# Substitutions in a minibinder against Holliday junction resolvase

The surface of Holliday junction resolvase covered by this binder consists of largely hydrophobic β-strands, bordered by loops and by helices bearing arginine, lysine and tyrosine side chains. The binder is a helical protein of 87 residues. All structures and changes in binding described here come from computation, not experiment.

Target sequence: MTKTPSYVLGRAREHSLRYKLIREGWFCIRCQGSAGGMPSANIKPVDLIAVRKGAVSFIQVSKRLNDISDEERKELRRLGRKYGARPVIAYKIGNDWMMKSIR

Starting binder sequence: SFFGISKGSSKALIKLLKARLNGSLKKGSIKKQLKKVDAFEMIFEAFLNSDDAEGLSKKERKEAKKALKDLKKIKKDLKKKKKKKKQ

Predicted starting complex, target first:
Amino acid sequence: MTKTPSYVLGRAREHSLRYKLIREGWFCIRCQGSAGGMPSANIKPVDLIAVRKGAVSFIQVSKRLNDISDEERKELRRLGRKYGARPVIAYKIGNDWMMKSIR
Amino acid sequence: SFFGISKGSSKALIKLLKARLNGSLKKGSIKKQLKKVDAFEMIFEAFLNSDDAEGLSKKERKEAKKALKDLKKIKKDLKKKKKKKKQ
């Protein structure tokens, strides 16, 4: 039995949150990095884009809140301002998803 | 289940995004509307490059690309309106 690669675990976390947000009424897309995309569609460090009536959130998904560097937070805020979206870090405490807006 | 939602979700996501775009574009100043069009354009591009888009039929992909073209036309028209108001 081989260990699950970390990129597979990260992808699974992103899908898990995406489906939860869809169940809660969000339109939610998982972003690919730069792979196969147009340069303008590559918006690192955003992992998920969630859309609701009157709201757009750019979400970075992590295992822990402190895994997200100051540089990544700065870029997430910049993208949020550029596109009129809320910059959000999503992480877990136990089995619960936590959503922290970082303005 | 989430797996069943996943198989049909791409078409549902396109429909939901179009509906939210239509509602969003009727509110606010031209500058605010341009910001929203930029966001939705980026969202459609992100969708087309996502794993969710890999399961799209040729017809569905064409529909999503048409929606992206329509967004670019709307953006162009809003920029024209903004220019005229600045005169």

In the starting design, Leu13, Leu16 and Leu17 of the binder's first helix gather around target Phe27. The second helix lies across target Ile29, Ile49, Val51, Phe58 and Tyr83, while Asp51 and Asp52 of the third form salt bridges with target Arg30 and Arg18, respectively. Each new design is made from the running best, initially this starting sequence, and compared with it.

## The two helices over the strands

The F47A design is predicted to bind worse. Phe47, in the binder's second helix, rests against Ile29 on a target strand, and with alanine there the binder cannot be placed with confidence. A methyl group probably leaves uncovered the hydrophobic surface that the ring reaches. The starting design remains the running best.

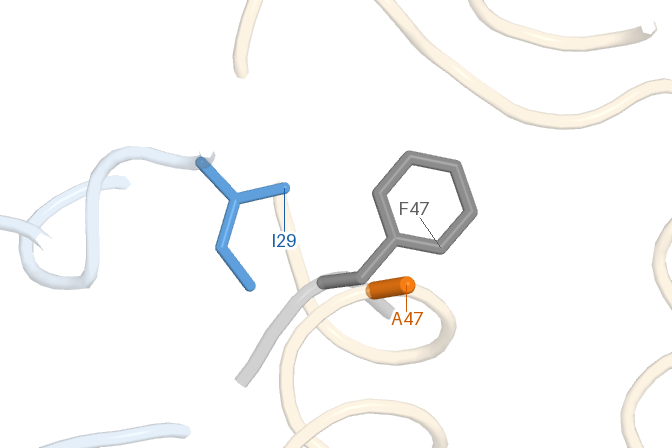
F47A beside target Ile29, with the old side chain in gray, the new one in orange and the target residue in blue. Dashes in these pictures mark polar contacts in a single prediction; only those that persist from model to model count as bonds in the text.

Together, R20L and E45Q are predicted to leave binding about the same. Arg20, in the binder's first helix, lies against target Val51 and Arg52 and hydrogen-bonds to the target backbone at Gly25 and Arg52, whereas leucine finds no lasting contact. Binder position 45 only grazes a target loop with either side chain. Binder Ile5 gains contact with target Ile22, which may offset the losses. Neither substitution is kept.

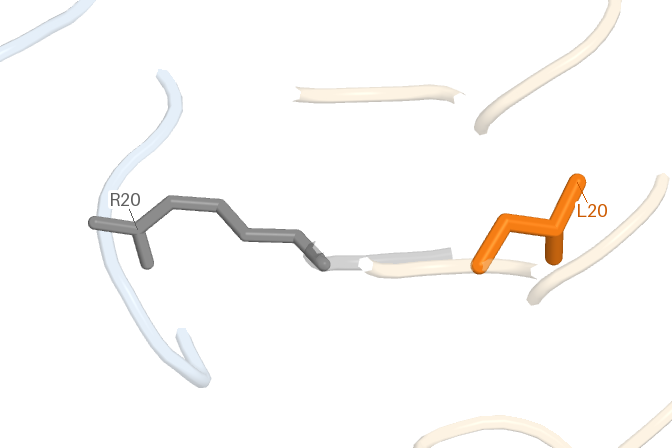
R20L, with the old binder laid onto the new pose and no target residue near enough to draw.

A39L is predicted to strengthen binding greatly. Ala39, in the binder's second helix, touches only target Tyr83, while leucine also reaches Val56 and Phe58 on a target strand. The larger branched side chain appears to fill a hydrophobic hollow between strand and helix that alanine leaves partly empty. The binder also shifts, and its Ile5 meets target Ile22. This design becomes the running best.

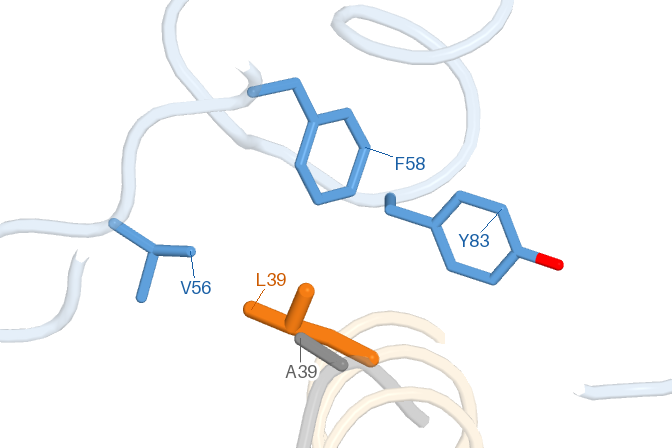
A39L among target Val56, Phe58 and Tyr83.

The neighbouring substitution D38N is predicted to be harmless, with no clear benefit. Aspartate and asparagine are similar in shape and both lean on target Tyr83, suggesting that this contact does not need a negative charge. Elsewhere, binder Glu45 picks up target Met38, while binder Ile5 leaves target Ile22. Asp38 is retained.

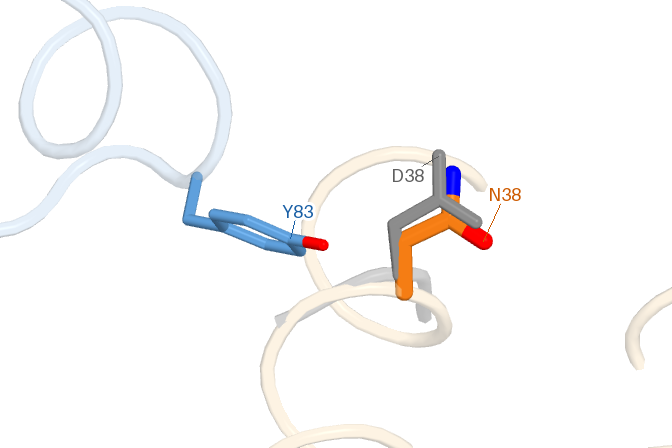
D38N next to target Tyr83.

## The binder's amino-terminal loop and the interface margins

A design carrying F2M and A46P is expected to be a much weaker binder. Beforehand, Phe2 in the binder's amino-terminal loop just brushes target Arg18, and Ala46 in the second helix lightly touches target Ile29, Ala41 and Ile49. Afterwards, no reliable pose emerges. Proline lacks the amide hydrogen needed within a helix, making it the likelier cause, although the pairing leaves this uncertain. Both substitutions are discarded.

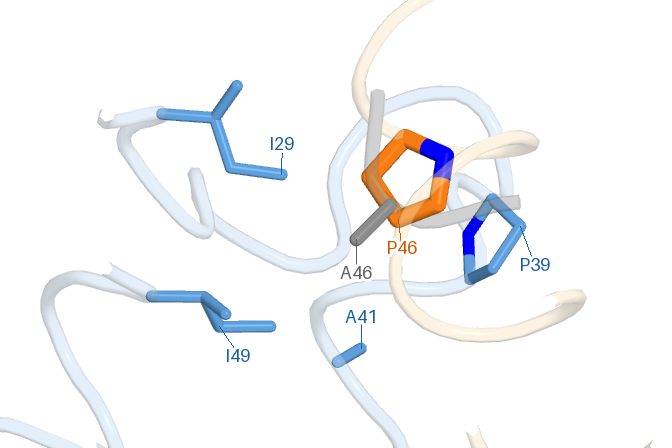
A46P with target Ile29, Pro39, Ala41 and Ile49.

With F2V alone, predicted binding is essentially unchanged. The binder's phenylalanine makes only a glancing contact with target Arg18, and valine makes none that persists. The ring therefore seems to contribute little, which strengthens the suspicion of proline in the preceding design. The running best stands.

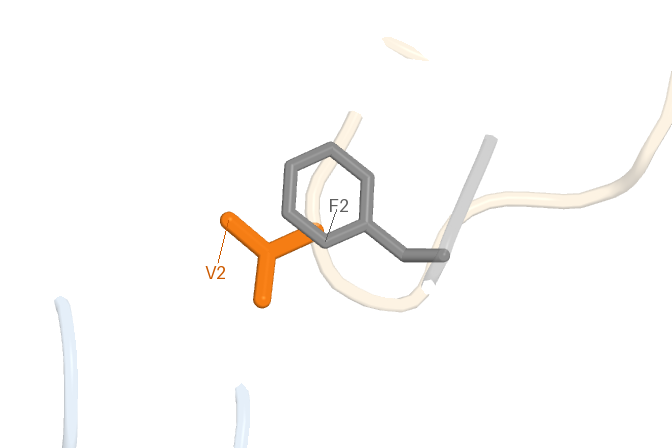
F2V, with the old binder superimposed on the new pose and no target residue within drawing distance.

Combining I5F with N49W is also predicted to be neutral. In the binder's loop, phenylalanine loses the contact that Ile5 makes with target Ile22. In the second helix, Asn49 lies against target Met38 and Ala41, whereas tryptophan lies against Gly37 and Met38 of the same target loop. The added aromatic bulk seems to rearrange peripheral contacts without net gain, and it is not carried forward.

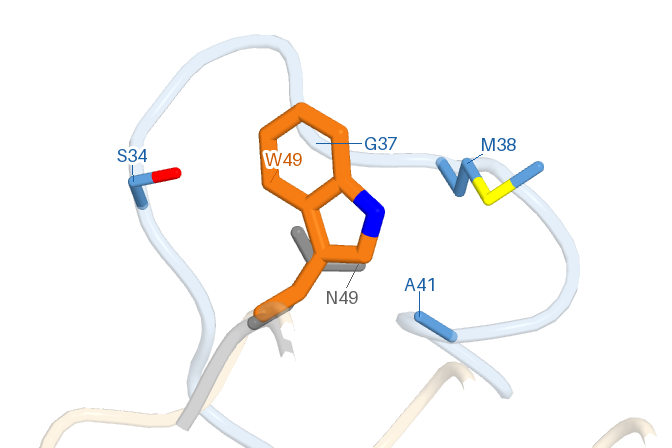
N49W beside target Ser34, Gly37, Met38 and Ala41.

The design with F2A and L16F is expected to bind about as well as the running best. Binder position 2 stays marginal, now skimming target Tyr19. In the first helix, Leu16 contacts target Phe27, while phenylalanine settles against target Val51 and Arg52. One patch of packing is apparently traded for another of similar value, and neither substitution is adopted.

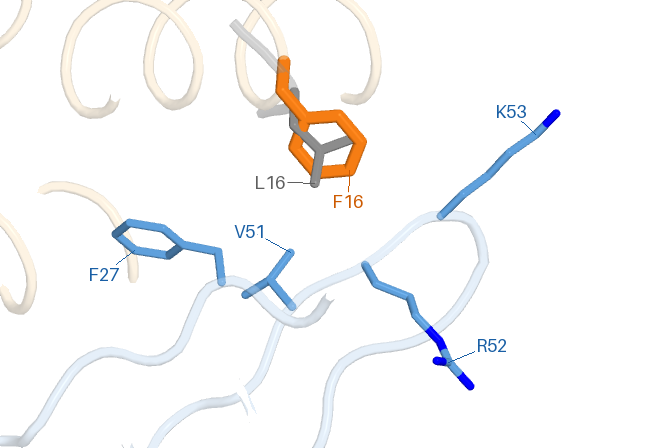
L16F with target Phe27, Val51, Arg52 and Lys53.

F2L with A46Q is predicted neither to stabilize nor to destabilize the complex appreciably. Binder Leu2 has no steady partner. Binder Gln46 reaches further than alanine, pressing against target Cys31, Ala41 and Ile49 and hydrogen-bonding to the Ala41 backbone. However, binder Phe47 loses target Ile29, perhaps cancelling the gain. The pair is set aside, but it suggests that position 46 has room for a larger residue compatible with a helix.

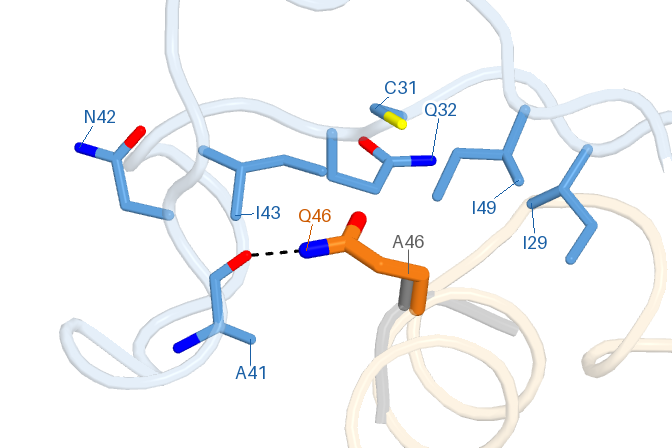
A46Q amid target residues including Ile29, Cys31, Ala41 and Ile49.

## The region around target Phe58 and Tyr83

L17W and M42N together are predicted to weaken binding severely. Binder Leu17 scarcely reaches target Val51, but Met42, in the second helix, nestles among target Ile43, Ile49, Phe58 and Tyr83. The altered binder has no dependable placement. Burying a short polar amide in that hydrophobic cluster is probably costly, though the bulky tryptophan may also interfere. The design is dropped.

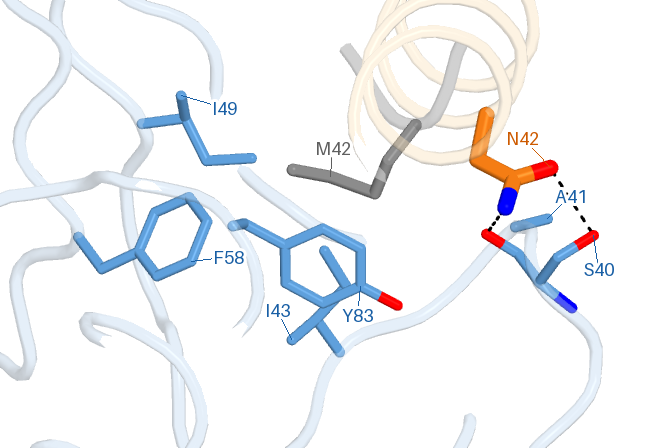
M42N with target residues including Ile43, Ile49, Phe58 and Tyr83.

The pair S6D and K35P is predicted to be very harmful. Binder position 6 makes no sustained contact before or after. Lys35, in the second helix, lies along target Tyr83 and hydrogen-bonds to the backbone of target Arg81; proline touches target Lys82 and Tyr83 without that bond. The binder shifts, separating its Ile5 from target Ile22 and its Phe47 from target Ile29, and breaking its Asp51 salt bridge with target Arg30. Such distant losses suggest that proline distorts the helix, though S6D cannot be excluded. Neither is kept.

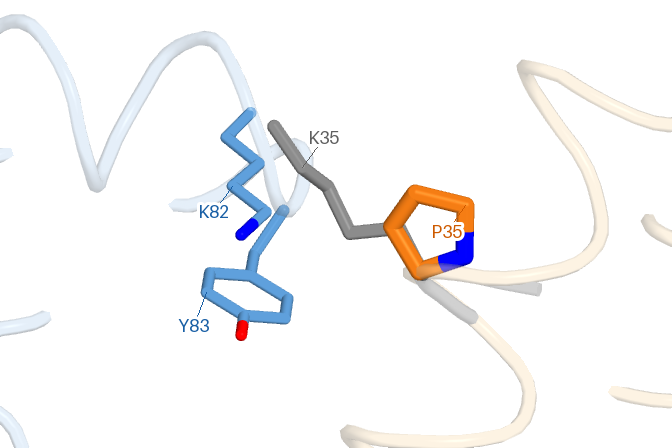
K35P beside target Lys82 and Tyr83, with the old binder laid onto the new pose.

On its own, M42L is predicted to stabilize the complex. Leucine keeps methionine's contacts with target Ile43, Phe58 and Tyr83 but gives up target Ile49, so the contacts alone do not explain the gain. Being hydrophobic but less flexible, leucine may lose less freedom upon burial. This design, carrying A39L and M42L, becomes the running best.

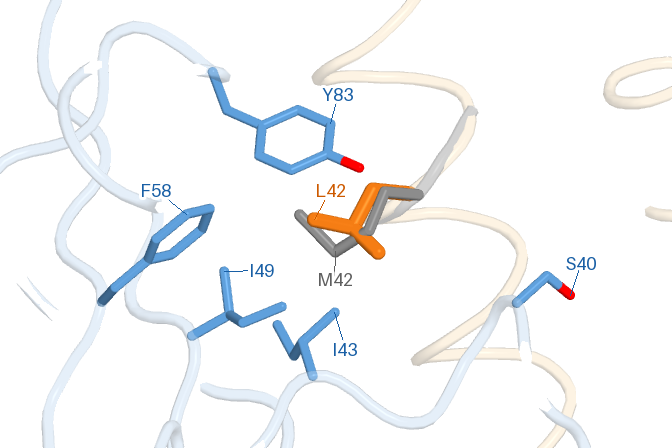
M42L among target Ser40, Ile43, Ile49, Phe58 and Tyr83.

Little change in binding is predicted for D38A with N49D. Alanine at binder position 38 still meets target Tyr83, again implying that the carboxylate is dispensable. At binder position 49, aspartate keeps target Met38, loses target Ala41 and hydrogen-bonds to target Ser40. Binder Glu45 meanwhile loses its own bond to that serine, so one partner seems simply to replace another. The running best is unchanged.

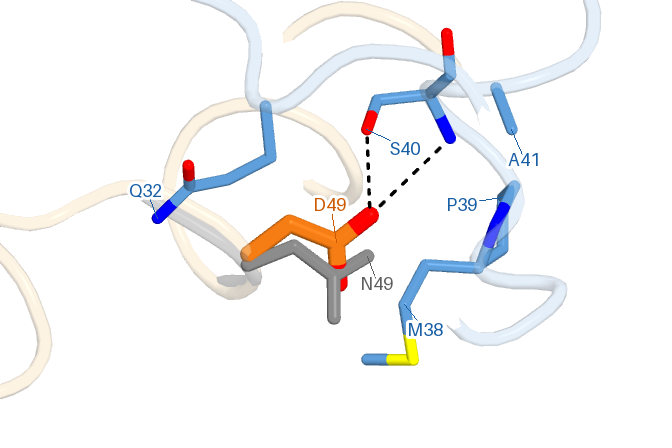
N49D near target Gln32, Met38, Pro39, Ser40 and Ala41.

The design combining K35R and L42N is predicted to bind far worse. In the running best, binder Lys35 engages target Arg81, Lys82 and Tyr83, and binder Leu42 sits against target Ile43, Phe58 and Tyr83. The new complex cannot be modelled confidently and is rejected. Both designs with asparagine at position 42 thus fare badly, pointing to a need for a nonpolar side chain, although neither isolates the substitution.

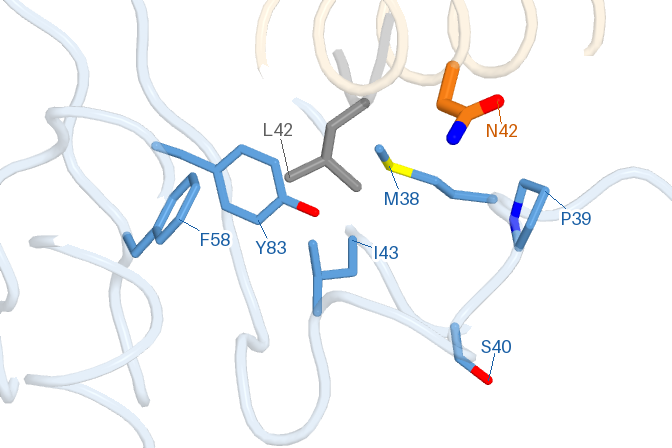
L42N with target residues including Met38, Ile43, Phe58 and Tyr83.

I5L together with L39P is predicted to destabilize the complex greatly. Binder Ile5 had been touching target Ile22 and Phe27, and binder Leu39 target Val56, Phe58 and Tyr83; the new contacts are too uncertain to describe. The loop substitution is conservative, so suspicion falls on the proline, which both removes a valuable leucine and is likely to disturb the second helix. Neither is carried forward.

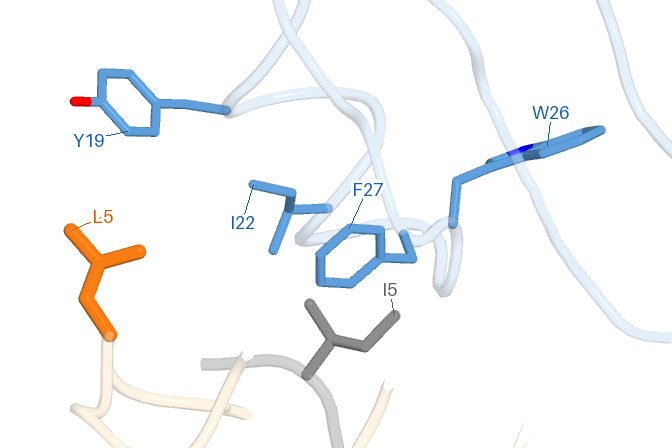
I5L near target Tyr19, Ile22, Trp26 and Phe27, with the variant laid onto the earlier design's pose.

## The rim of the interface

With G8Q and K35R, the design is expected to be a stronger binder. Gly8, in the binder's loop, has no stable contact, whereas glutamine lies against target Ile22 and Phe27 and hydrogen-bonds to the backbone of target Cys28, a natural partner for an amide. Binder Arg35 loses lysine's bond to target Arg81 but extends along target Lys82, Tyr83 and Gly84. Elsewhere, binder Leu16 gains target Lys53, and binder Glu45 loses its bond to target Ser40. Credit cannot be divided, but arginine is evidently tolerated here, further implicating L42N in the earlier pairing. Both substitutions enter the running best.

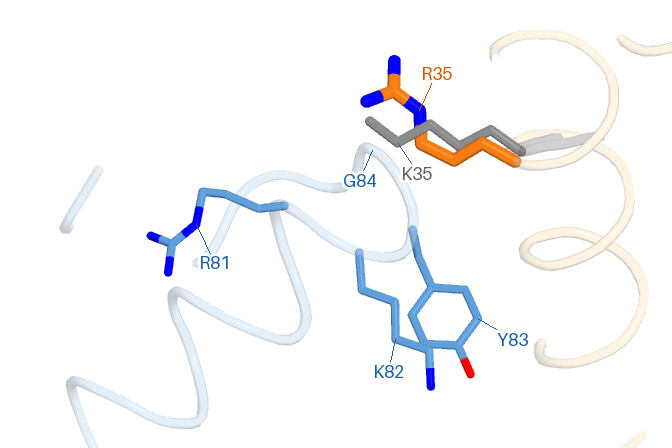
K35R alongside target Arg81, Lys82, Tyr83 and Gly84.

Adding L17M and E45Y is predicted to be helpful. Methionine gives up the faint contact of binder Leu17 with target Val51. In the second helix, Glu45 hardly reaches target Pro39, whereas tyrosine rests on target Met38, whose sulfur-containing side chain suits an aromatic ring. Binder Leu16 and Phe40 also gain target Phe27 and Val51, respectively, and binder Arg20 hydrogen-bonds to the backbone of target Gly54. The benefit may come from the tyrosine contact or from this wider settling, to which either substitution could contribute. The design becomes the running best.

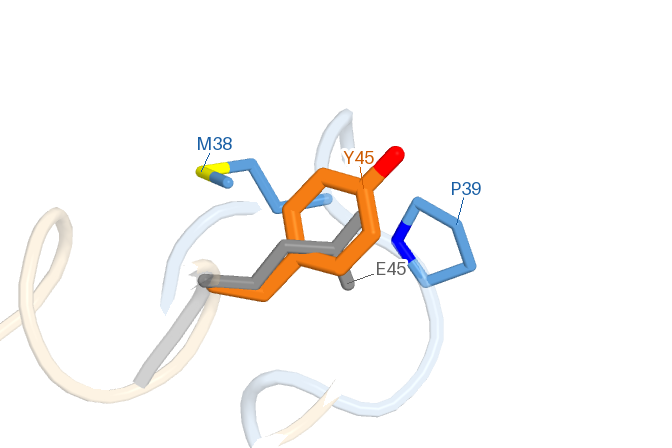
E45Y beside target Met38 and Pro39.

D52E and K65N are predicted to make little difference to binding. In the binder's third helix, glutamate preserves the salt bridge with target Arg18 and adds some packing against it, suggesting that either acidic side chain serves. Position 65, in the binder's fourth helix, has no regular target contact in either form. Although binder Arg20 gains target Val56, the running best stays as it is.

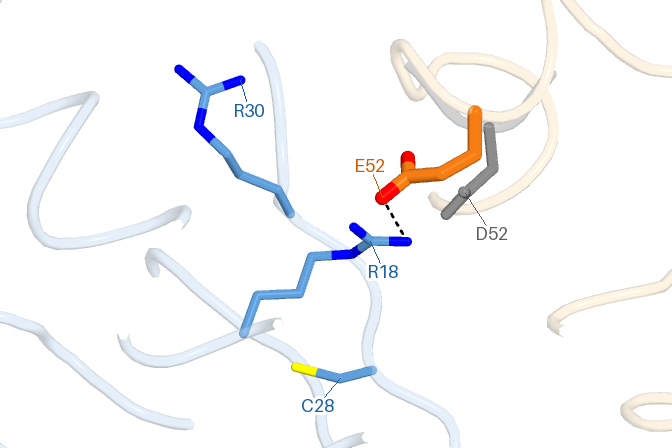
D52E with target Arg18, Cys28 and Arg30.

## The interface as a whole

The best design overall carries G8Q, L17M, K35R, A39L, M42L and E45Y, and is predicted to bind far better than the starting design, with a confidently modelled interface.

Final binder sequence: SFFGISKQSSKALIKLMKARLNGSLKKGSIKKQLRKVDLFELIFYAFLNSDDAEGLSKKERKEAKKALKDLKKIKKDLKKKKKKKKQ

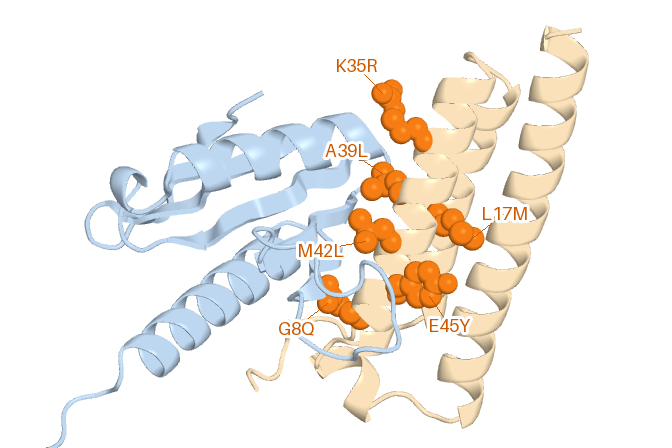
The whole final complex, with the target in pale blue, the binder in pale orange and side chains that differ from the start as orange spheres.

The predictions favor an unbroken second helix that presents hydrophobic side chains to the target's strands and Tyr83. The clearest evidence supports leucine at binder position 39, against target Val56, Phe58 and Tyr83; leucine at position 42, against target Ile43, Phe58 and Tyr83; and a large side chain such as phenylalanine at position 47, over target Ile29. Binder Phe40 and Ile43 extend this face, while binder Leu13 and Leu16 cover target Phe27.

At the rim, the favored design has Gln8 reaching the target backbone, Arg35 along target Lys82 and Tyr83, and Tyr45 on target Met38, although each arrives with a second substitution. Acidic residues at binder positions 51 and 52 complement target Arg30 and Arg18. Binder positions 2, 38 and 49 accept varied side chains with little predicted effect. The features to avoid, so far as paired substitutions allow a judgement, are proline in the second helix and a polar residue such as asparagine at binder position 42.